# Tuning a minibinder for phosphoheptose isomerase

The target was an archaeal phosphoheptose isomerase. Its site combined lysine-rich and acidic helices and loops with an isoleucine and a tyrosine on strands.

Target sequence: MEWDDYKKDVKKALDMFDFDKQILEVLENSVKKNQKIFIAGNGGSASTANHYSVDFSKGTVKDLENNPNRMKAISLSSNMAYITAIANDLEYKEIFKQQLTNLASKKDIGIFISASGNSPNIVTAAEYAKKLEMIVIGITGFEGGKLKKIADYSAHINFPSYEISEDIHSIFGHFLTIYLKEKLNS

Starting binder, 94 residues: GAVRREAERGIRAMNGHIELQARLAAVQAALAAAPAGDGERREDLEIEIEKLQRRLRFSSDDLEDIVEDLQEARPKQTFTADEERMLAELVAFQ

Structure prediction before any mutation:
Amino acid sequence: MEWDDYKKDVKKALDMFDFDKQILEVLENSVKKNQKIFIAGNGGSASTANHYSVDFSKGTVKDLENNPNRMKAISLSSNMAYITAIANDLEYKEIFKQQLTNLASKKDIGIFISASGNSPNIVTAAEYAKKLEMIVIGITGFEGGKLKKIADYSAHINFPSYEISEDIHSIFGHFLTIYLKEKLNS
Amino acid sequence: GAVRREAERGIRAMNGHIELQARLAAVQAALAAAPAGDGERREDLEIEIEKLQRRLRFSSDDLEDIVEDLQEARPKQTFTADEERMLAELVAFQ
């Protein structure tokens, strides 16, 4: 694959990306409703989950000294001690679900990132989040997998590439951050 | 101002709720028409019904919060005629 081929694929994938517009209102209203936002992903999508959590918690704030009412975004992909404890003492598919047990409340928001949409630890956590009466947002690539099917709201790129899906998911995160910064500080 | 934006948000949410109700009815009709032997299609329709029912609960909660916020604001400032009309429509929809 040459650079020009990669560029062409990214442009095509971006044109194919779409999302449920209700995601914008759900995330904006999370501040007023005092909802927590939990974000989970594996590998490159663990990095994306961490990045989303910083961008939502800090990147949407215009004045860090004088704005106490903020998005409460928490990455489930950042606490290595917890993840390894659950993997050792239970099993790897439980690493995100078990954190929701400790931290999540009814009506909180879960953002689950899986390019295939079939990662067992992501699907398990998303199903559990529904059981907790959380709002479930799925961010997917390829055909969307089980995650796209069960999520309440979807952001999806129908493109058969892990790397390009992750690129678009990162672009989406920056778009959301810019949008929410404007809305929450207007 | 802020009351106007909240009231308009409420009207958009109400219209979205009505659209979700229509979509739920359509998927329920599709399930009722689906052959009993097509288990995979019936399961997919049941999952879609659950998704729409969850979205309707979220929409109902959102509308309740919007109405409460507008009613709390109402004694604190003068609403325009349009703002009063929108609030009345939202209350009636409940």

Both the complexes and the binding outcomes described here were computed, not measured. Each set of mutations was made on the working design, the best binder up to that point.

## Design 1

I47->L/R54->A gave a large predicted loss. On binder helix 2, I47 had rested against target K149, while R54 had paired with target D152 and hydrogen-bonded to the K130 and M134 backbones. Alanine cannot make those bonds, a plausible cause, though the variant could not be reliably placed.

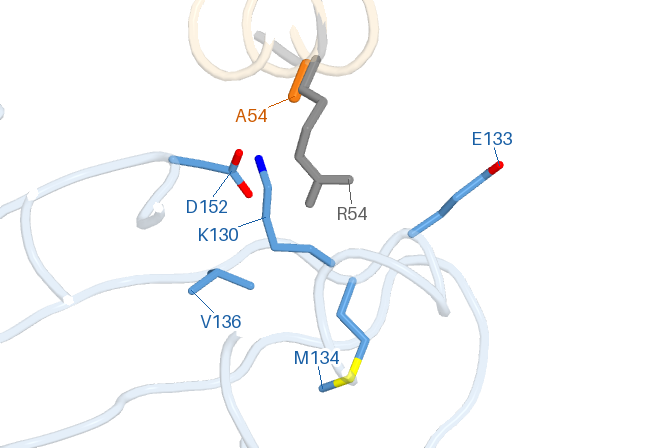
R54->A near target K130, M134 and D152, with the old side chain gray, the new one orange and target residues blue. Throughout, dashed lines are the polar contacts of just the one model drawn; the discussion ignores those that don't recur across predictions.

## Design 2

G1->S/N15->D/E43->D left predicted binding about the same. None of these positions held a steady target contact before or after, and the starting binder remained the working design.

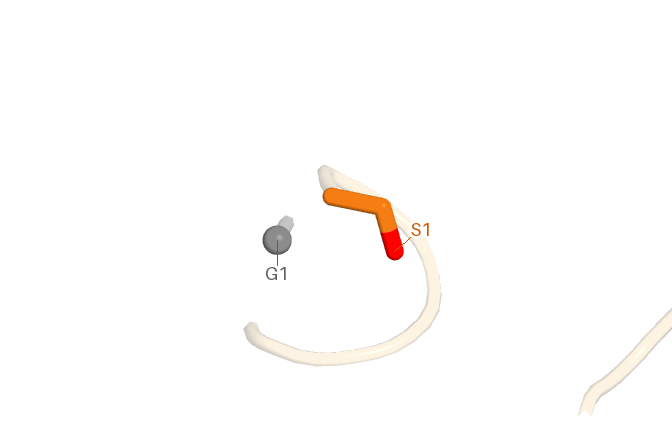
G1->S, with no target residue close enough to show.

## Design 3

R23->Q/A36->E was predicted to bind about as well and was not kept. Neither position, in binder helix 1 and a loop respectively, consistently touched the target in either form.

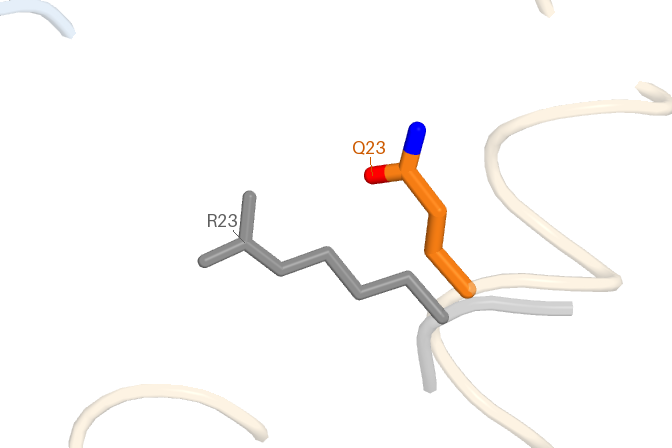
R23->Q, with no target residue within drawing range.

## Design 4

R12->M/R54->V/D69->T was expected to be a much weaker binder and had no dependable pose. Binder R12 had only grazed target E25, but D69 had paired with target K32. Threonine lacks that charge, and valine cannot reproduce R54's polar network.

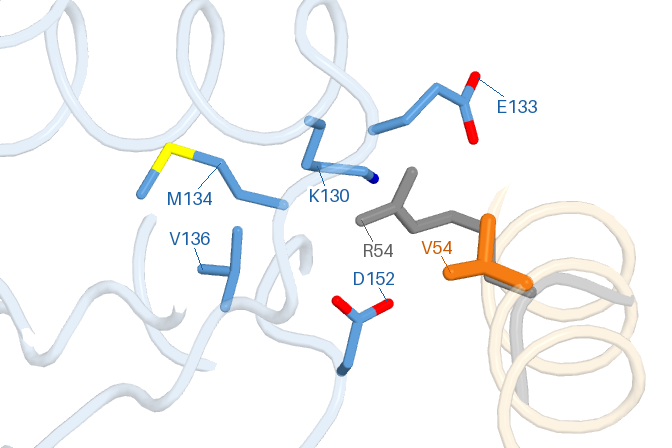
R54->V, overlaid on the earlier pose, near target K130, M134 and D152.

## Design 5

L20->D/E50->D/F58->I brought a predicted gain and became the working design. Binder D50 kept the salt bridge to target K130, and I58 still packed against target I135 and Y153, though no longer D152. Binder position 20 had no steady contact either way. Elsewhere, binder R9 gained a salt bridge to target E25, but the contacts offered no clear explanation.

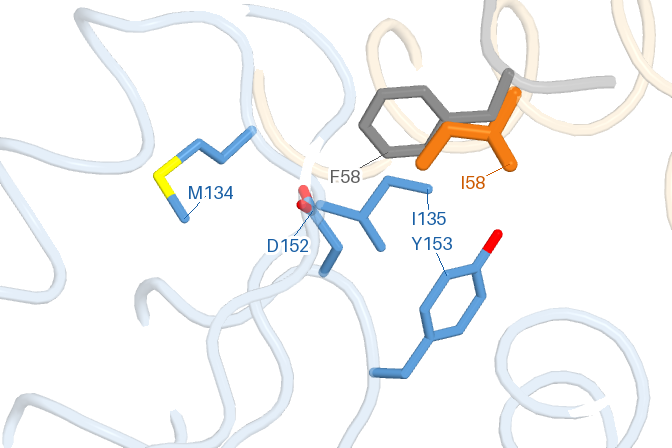
F58->I beside target I135, D152 and Y153.

## Design 6

R9->H/R54->W was predicted to bind far worse. Binder H9 traded the salt bridge with target E25 for a hydrogen bond and packing. Binder W54 lay against target K107, E133 and D152, but lost the D152 salt bridge and the K130 backbone bond. Aromatic bulk appeared to be a poor substitute for arginine there.

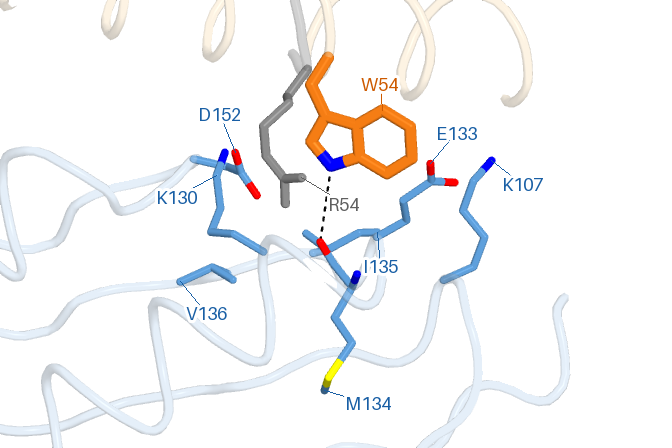
R54->W among target K107, K130, E133 and D152.

## Design 7

A large predicted loss followed I47->V/R55->W, with no reliable placement. Binder R55, on helix 2, had paired with target D20, bonded to the D152 backbone and leaned on Y153. Tryptophan removed that charge, while valine shortened the side chain that had met target K149 and I150.

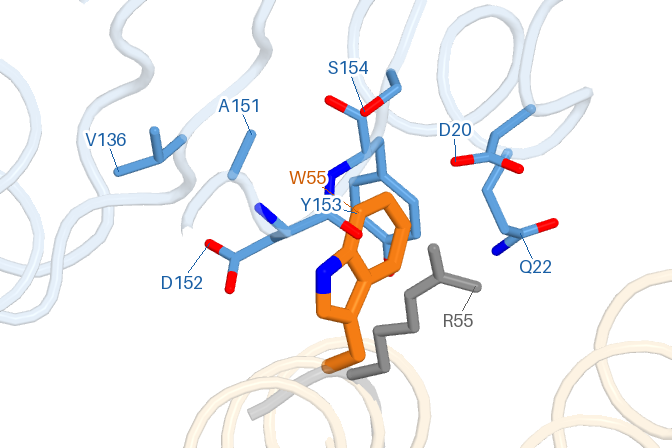
R55->W, overlaid on the earlier pose, near target D20, D152 and Y153.

## Design 8

E6->V/R12->S/I47->E was expected to be a weaker binder. V6 gave up the salt bridge to target K32, and S12 reduced the one with target E25 to a hydrogen bond. Despite its complementary charge, E47 only brushed target K149, where isoleucine had packed. Any of these could have contributed.

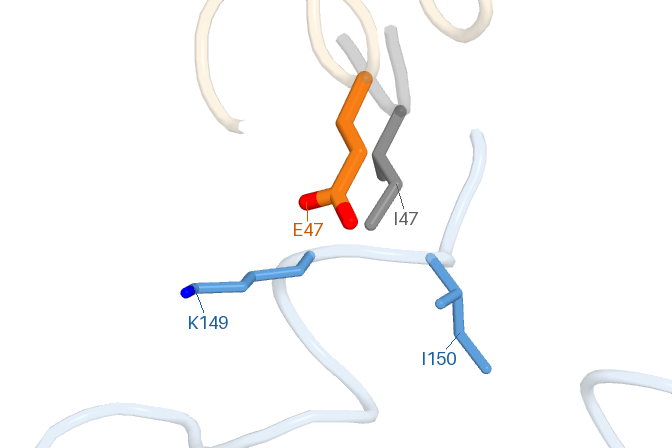
I47->E beside target K149 and I150.

## Design 9

R12->Q/D69->L made little difference to predicted binding and was set aside. Salt bridges to target E25 and K32 both disappeared, suggesting that neither was essential. Exposed charge pairs often add little because water competes for them.

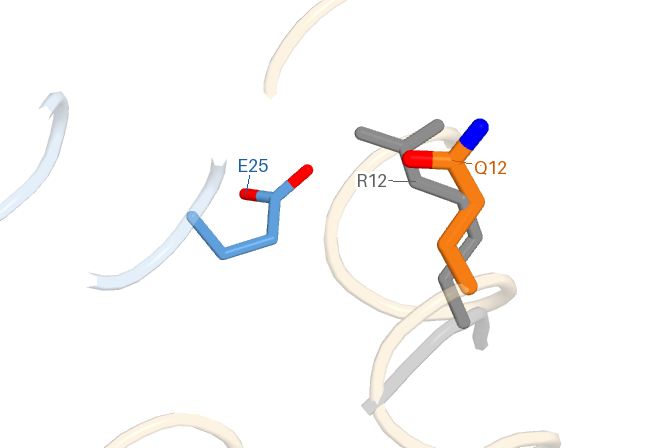
R12->Q beside target E25.

## Design 10

R9->L/I66->A was predicted to bind better and was carried forward. Binder R9 had bonded to target E25 and N29 but sat near the positive K32. Leucine packed against target E25, E28 and N29 without that repulsion, which may have helped. Binder A66 just reached target K32, where isoleucine had made no steady contact, and binder R12 gained a salt bridge to target E28.

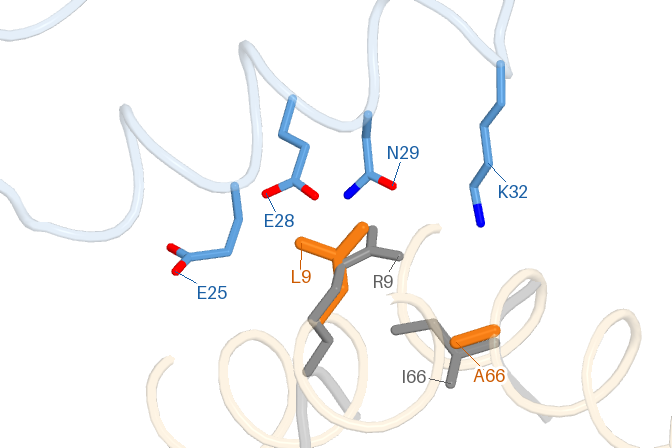
R9->L/I66->A with target E25, E28, N29 and K32.

## Design 11

A13->I/D50->E/I58->F produced a predicted gain and became the working design. On helix 1, I13 packed against target E25, which alanine had scarcely reached. F58 regained target D152 alongside I135 and Y153, and binder R54 added a salt bridge to target E133. Together these may have outweighed E50's loss of the bridge to target K130.

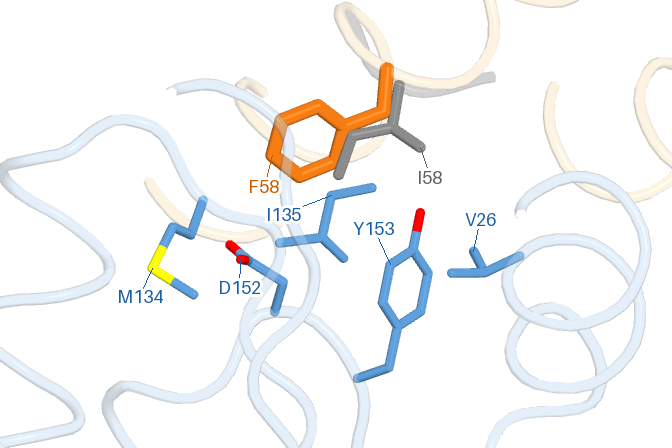
I58->F beside target I135, D152 and Y153.

## Design 12

L9->F/K51->Y/F58->D was predicted to bind much worse, and its pose was uncertain. Aspartate replaced a ring that had covered target I135, Y153 and the acidic D152, probably a poor match. Binder K51 had also rested on target D152, and the new rings at 9 and 51 may have been hard to fit.

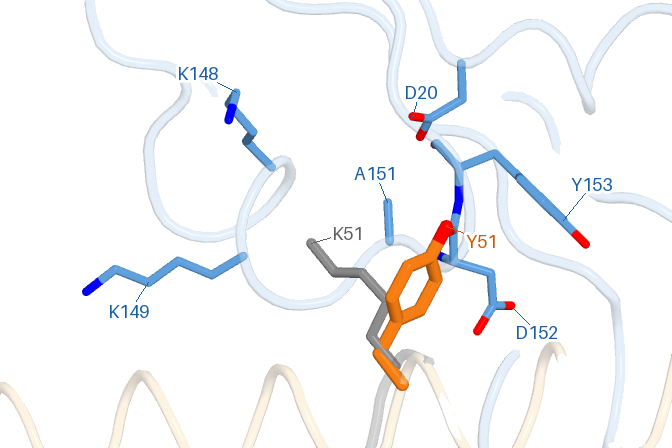
K51->Y, overlaid on the earlier pose, near target K148, K149 and D152.

## Design 13

With K51->T/R55->N came a large predicted loss. Both shorter residues still touched target D152, and T51 exchanged a bond to the target's K148 backbone for one to K130. N55, however, lost target D20 and Q22. Removing two positive charges beside target aspartates was a likely cost.

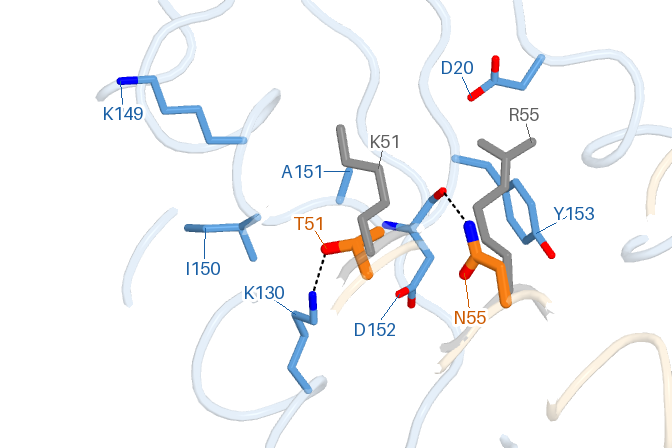
K51->T/R55->N near target D20, K130, D152 and Y153.

## Design 14

R12->M/K51->M/R55->K was expected to be a far weaker binder. M12 lost salt bridges to target E25 and E28, and M51 lost the bond to the target's K148 backbone. K55 kept most of arginine's contacts, including target D20, but not the D152 backbone bond. A positive charge at 55 was apparently not enough in this combination.

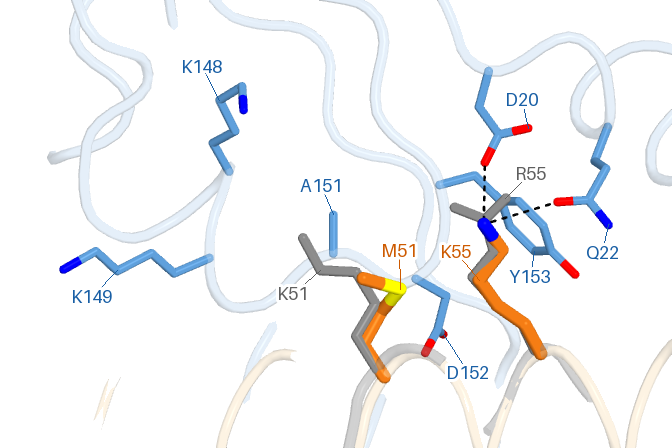
K51->M/R55->K near target D20, Q22, K148 and D152.

## Design 15

K51->E/R55->G led to a large predicted loss and no trustworthy pose. Glutamate put a negative charge where lysine had met target D152, probably inviting repulsion. Glycine removed the side chain that had reached target D20, Q22 and Y153, and it also tends to loosen helices.

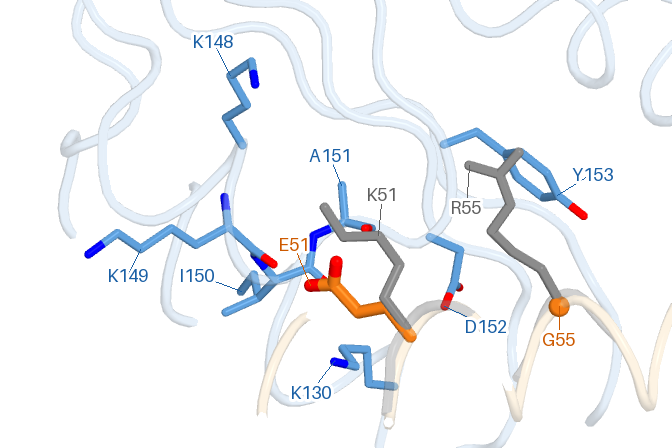
K51->E/R55->G, overlaid on the earlier pose, near target K148, D152 and Y153.

## Design 16

K51->Y/D61->V/D62->R was predicted to bind far worse and could not be positioned with confidence. On helix 2, D61 and D62 had paired with target K107 and K33. Valine erased one charge and arginine reversed the other, though losing the lysine beside target D152 could also have mattered.

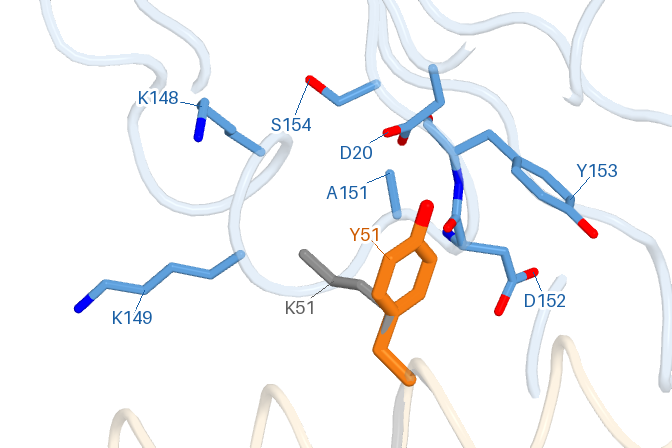
K51->Y, overlaid on the earlier pose, beside target K148, D152 and Y153.

## Design 17

Predicted binding held roughly level with I13->R/A66->I/R74->Q, which was not adopted. R13 preserved the packing against target E25 and added a hydrogen bond to Q22, while binder I66 and Q74 made no steady contacts. Binder K51 lost its bond to the target's K148 backbone, suggesting that this bond was dispensable.

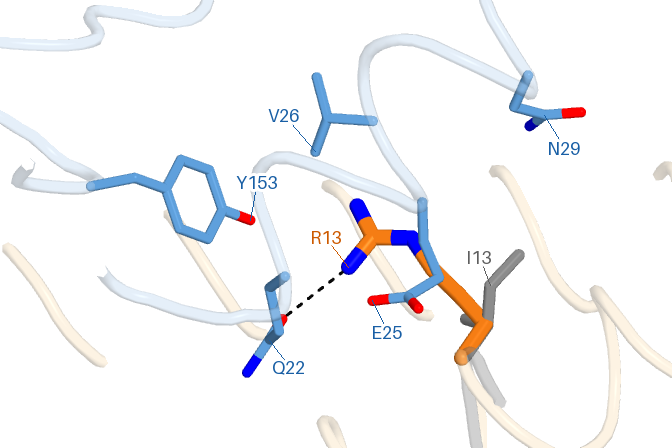
I13->R near target Q22, E25 and N29.

## Design 18

E19->Q/R23->Q/F58->Q gave a predicted loss. Binder position 19 only skimmed target Q22 in either form. R23 had by now acquired a salt bridge to target D20, which glutamine lost. Q58 touched target I135 and hydrogen-bonded to Y153 but packed less widely than the ring, and binder R54 lost its bridge to target E133. Both lost packing and lost charge pairs may have counted.

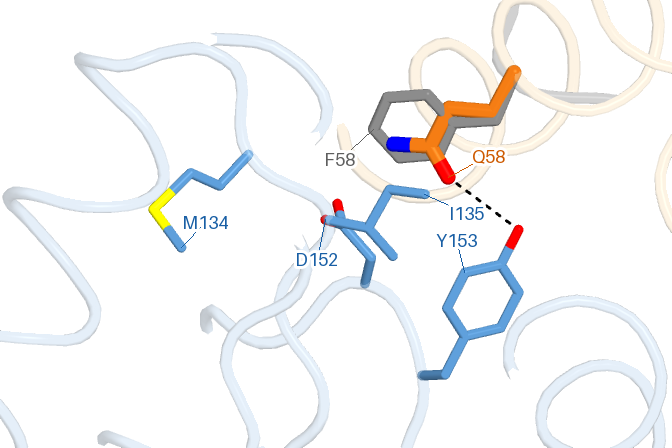
F58->Q beside target I135, D152 and Y153.

## What this target wants from a binder

Design 11 was the best overall and was predicted to bind far better than the start. Its net mutations were R9->L/A13->I/L20->D/I66->A.

Final sequence: GAVRREAELGIRIMNGHIEDQARLAAVQAALAAAPAGDGERREDLEIEIEKLQRRLRFSSDDLEDAVEDLQEARPKQTFTADEERMLAELVAFQ

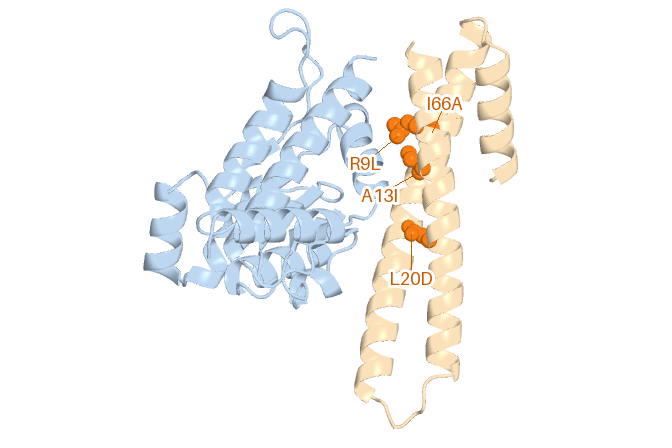
The final complex, with the target pale blue, the binder pale orange and side chains that differ from the start as orange spheres.

Mutations always came in groups, so individual roles remain inferences. The predictions favored a core on binder helix 2, with lysine at 51 and arginines at 54 and 55 surrounding target D152. The arginines also reached target E133, D20 and nearby backbone atoms. Around this core, the favored design had a hydrophobic residue at 58 against target I135 and Y153, isoleucine at 47 against target K149, and acids at 61 and 62 facing target lysines. On helix 1, the predictions favored leucine at 9 and a side chain at 13 long enough to pack against target E25.

Binder positions 12 and 69 tolerated some change. The predictions argued against replacing binder K51, R54 or R55, putting polar or acidic residues at 47 or 58, and stripping the negative charges from 61 and 62.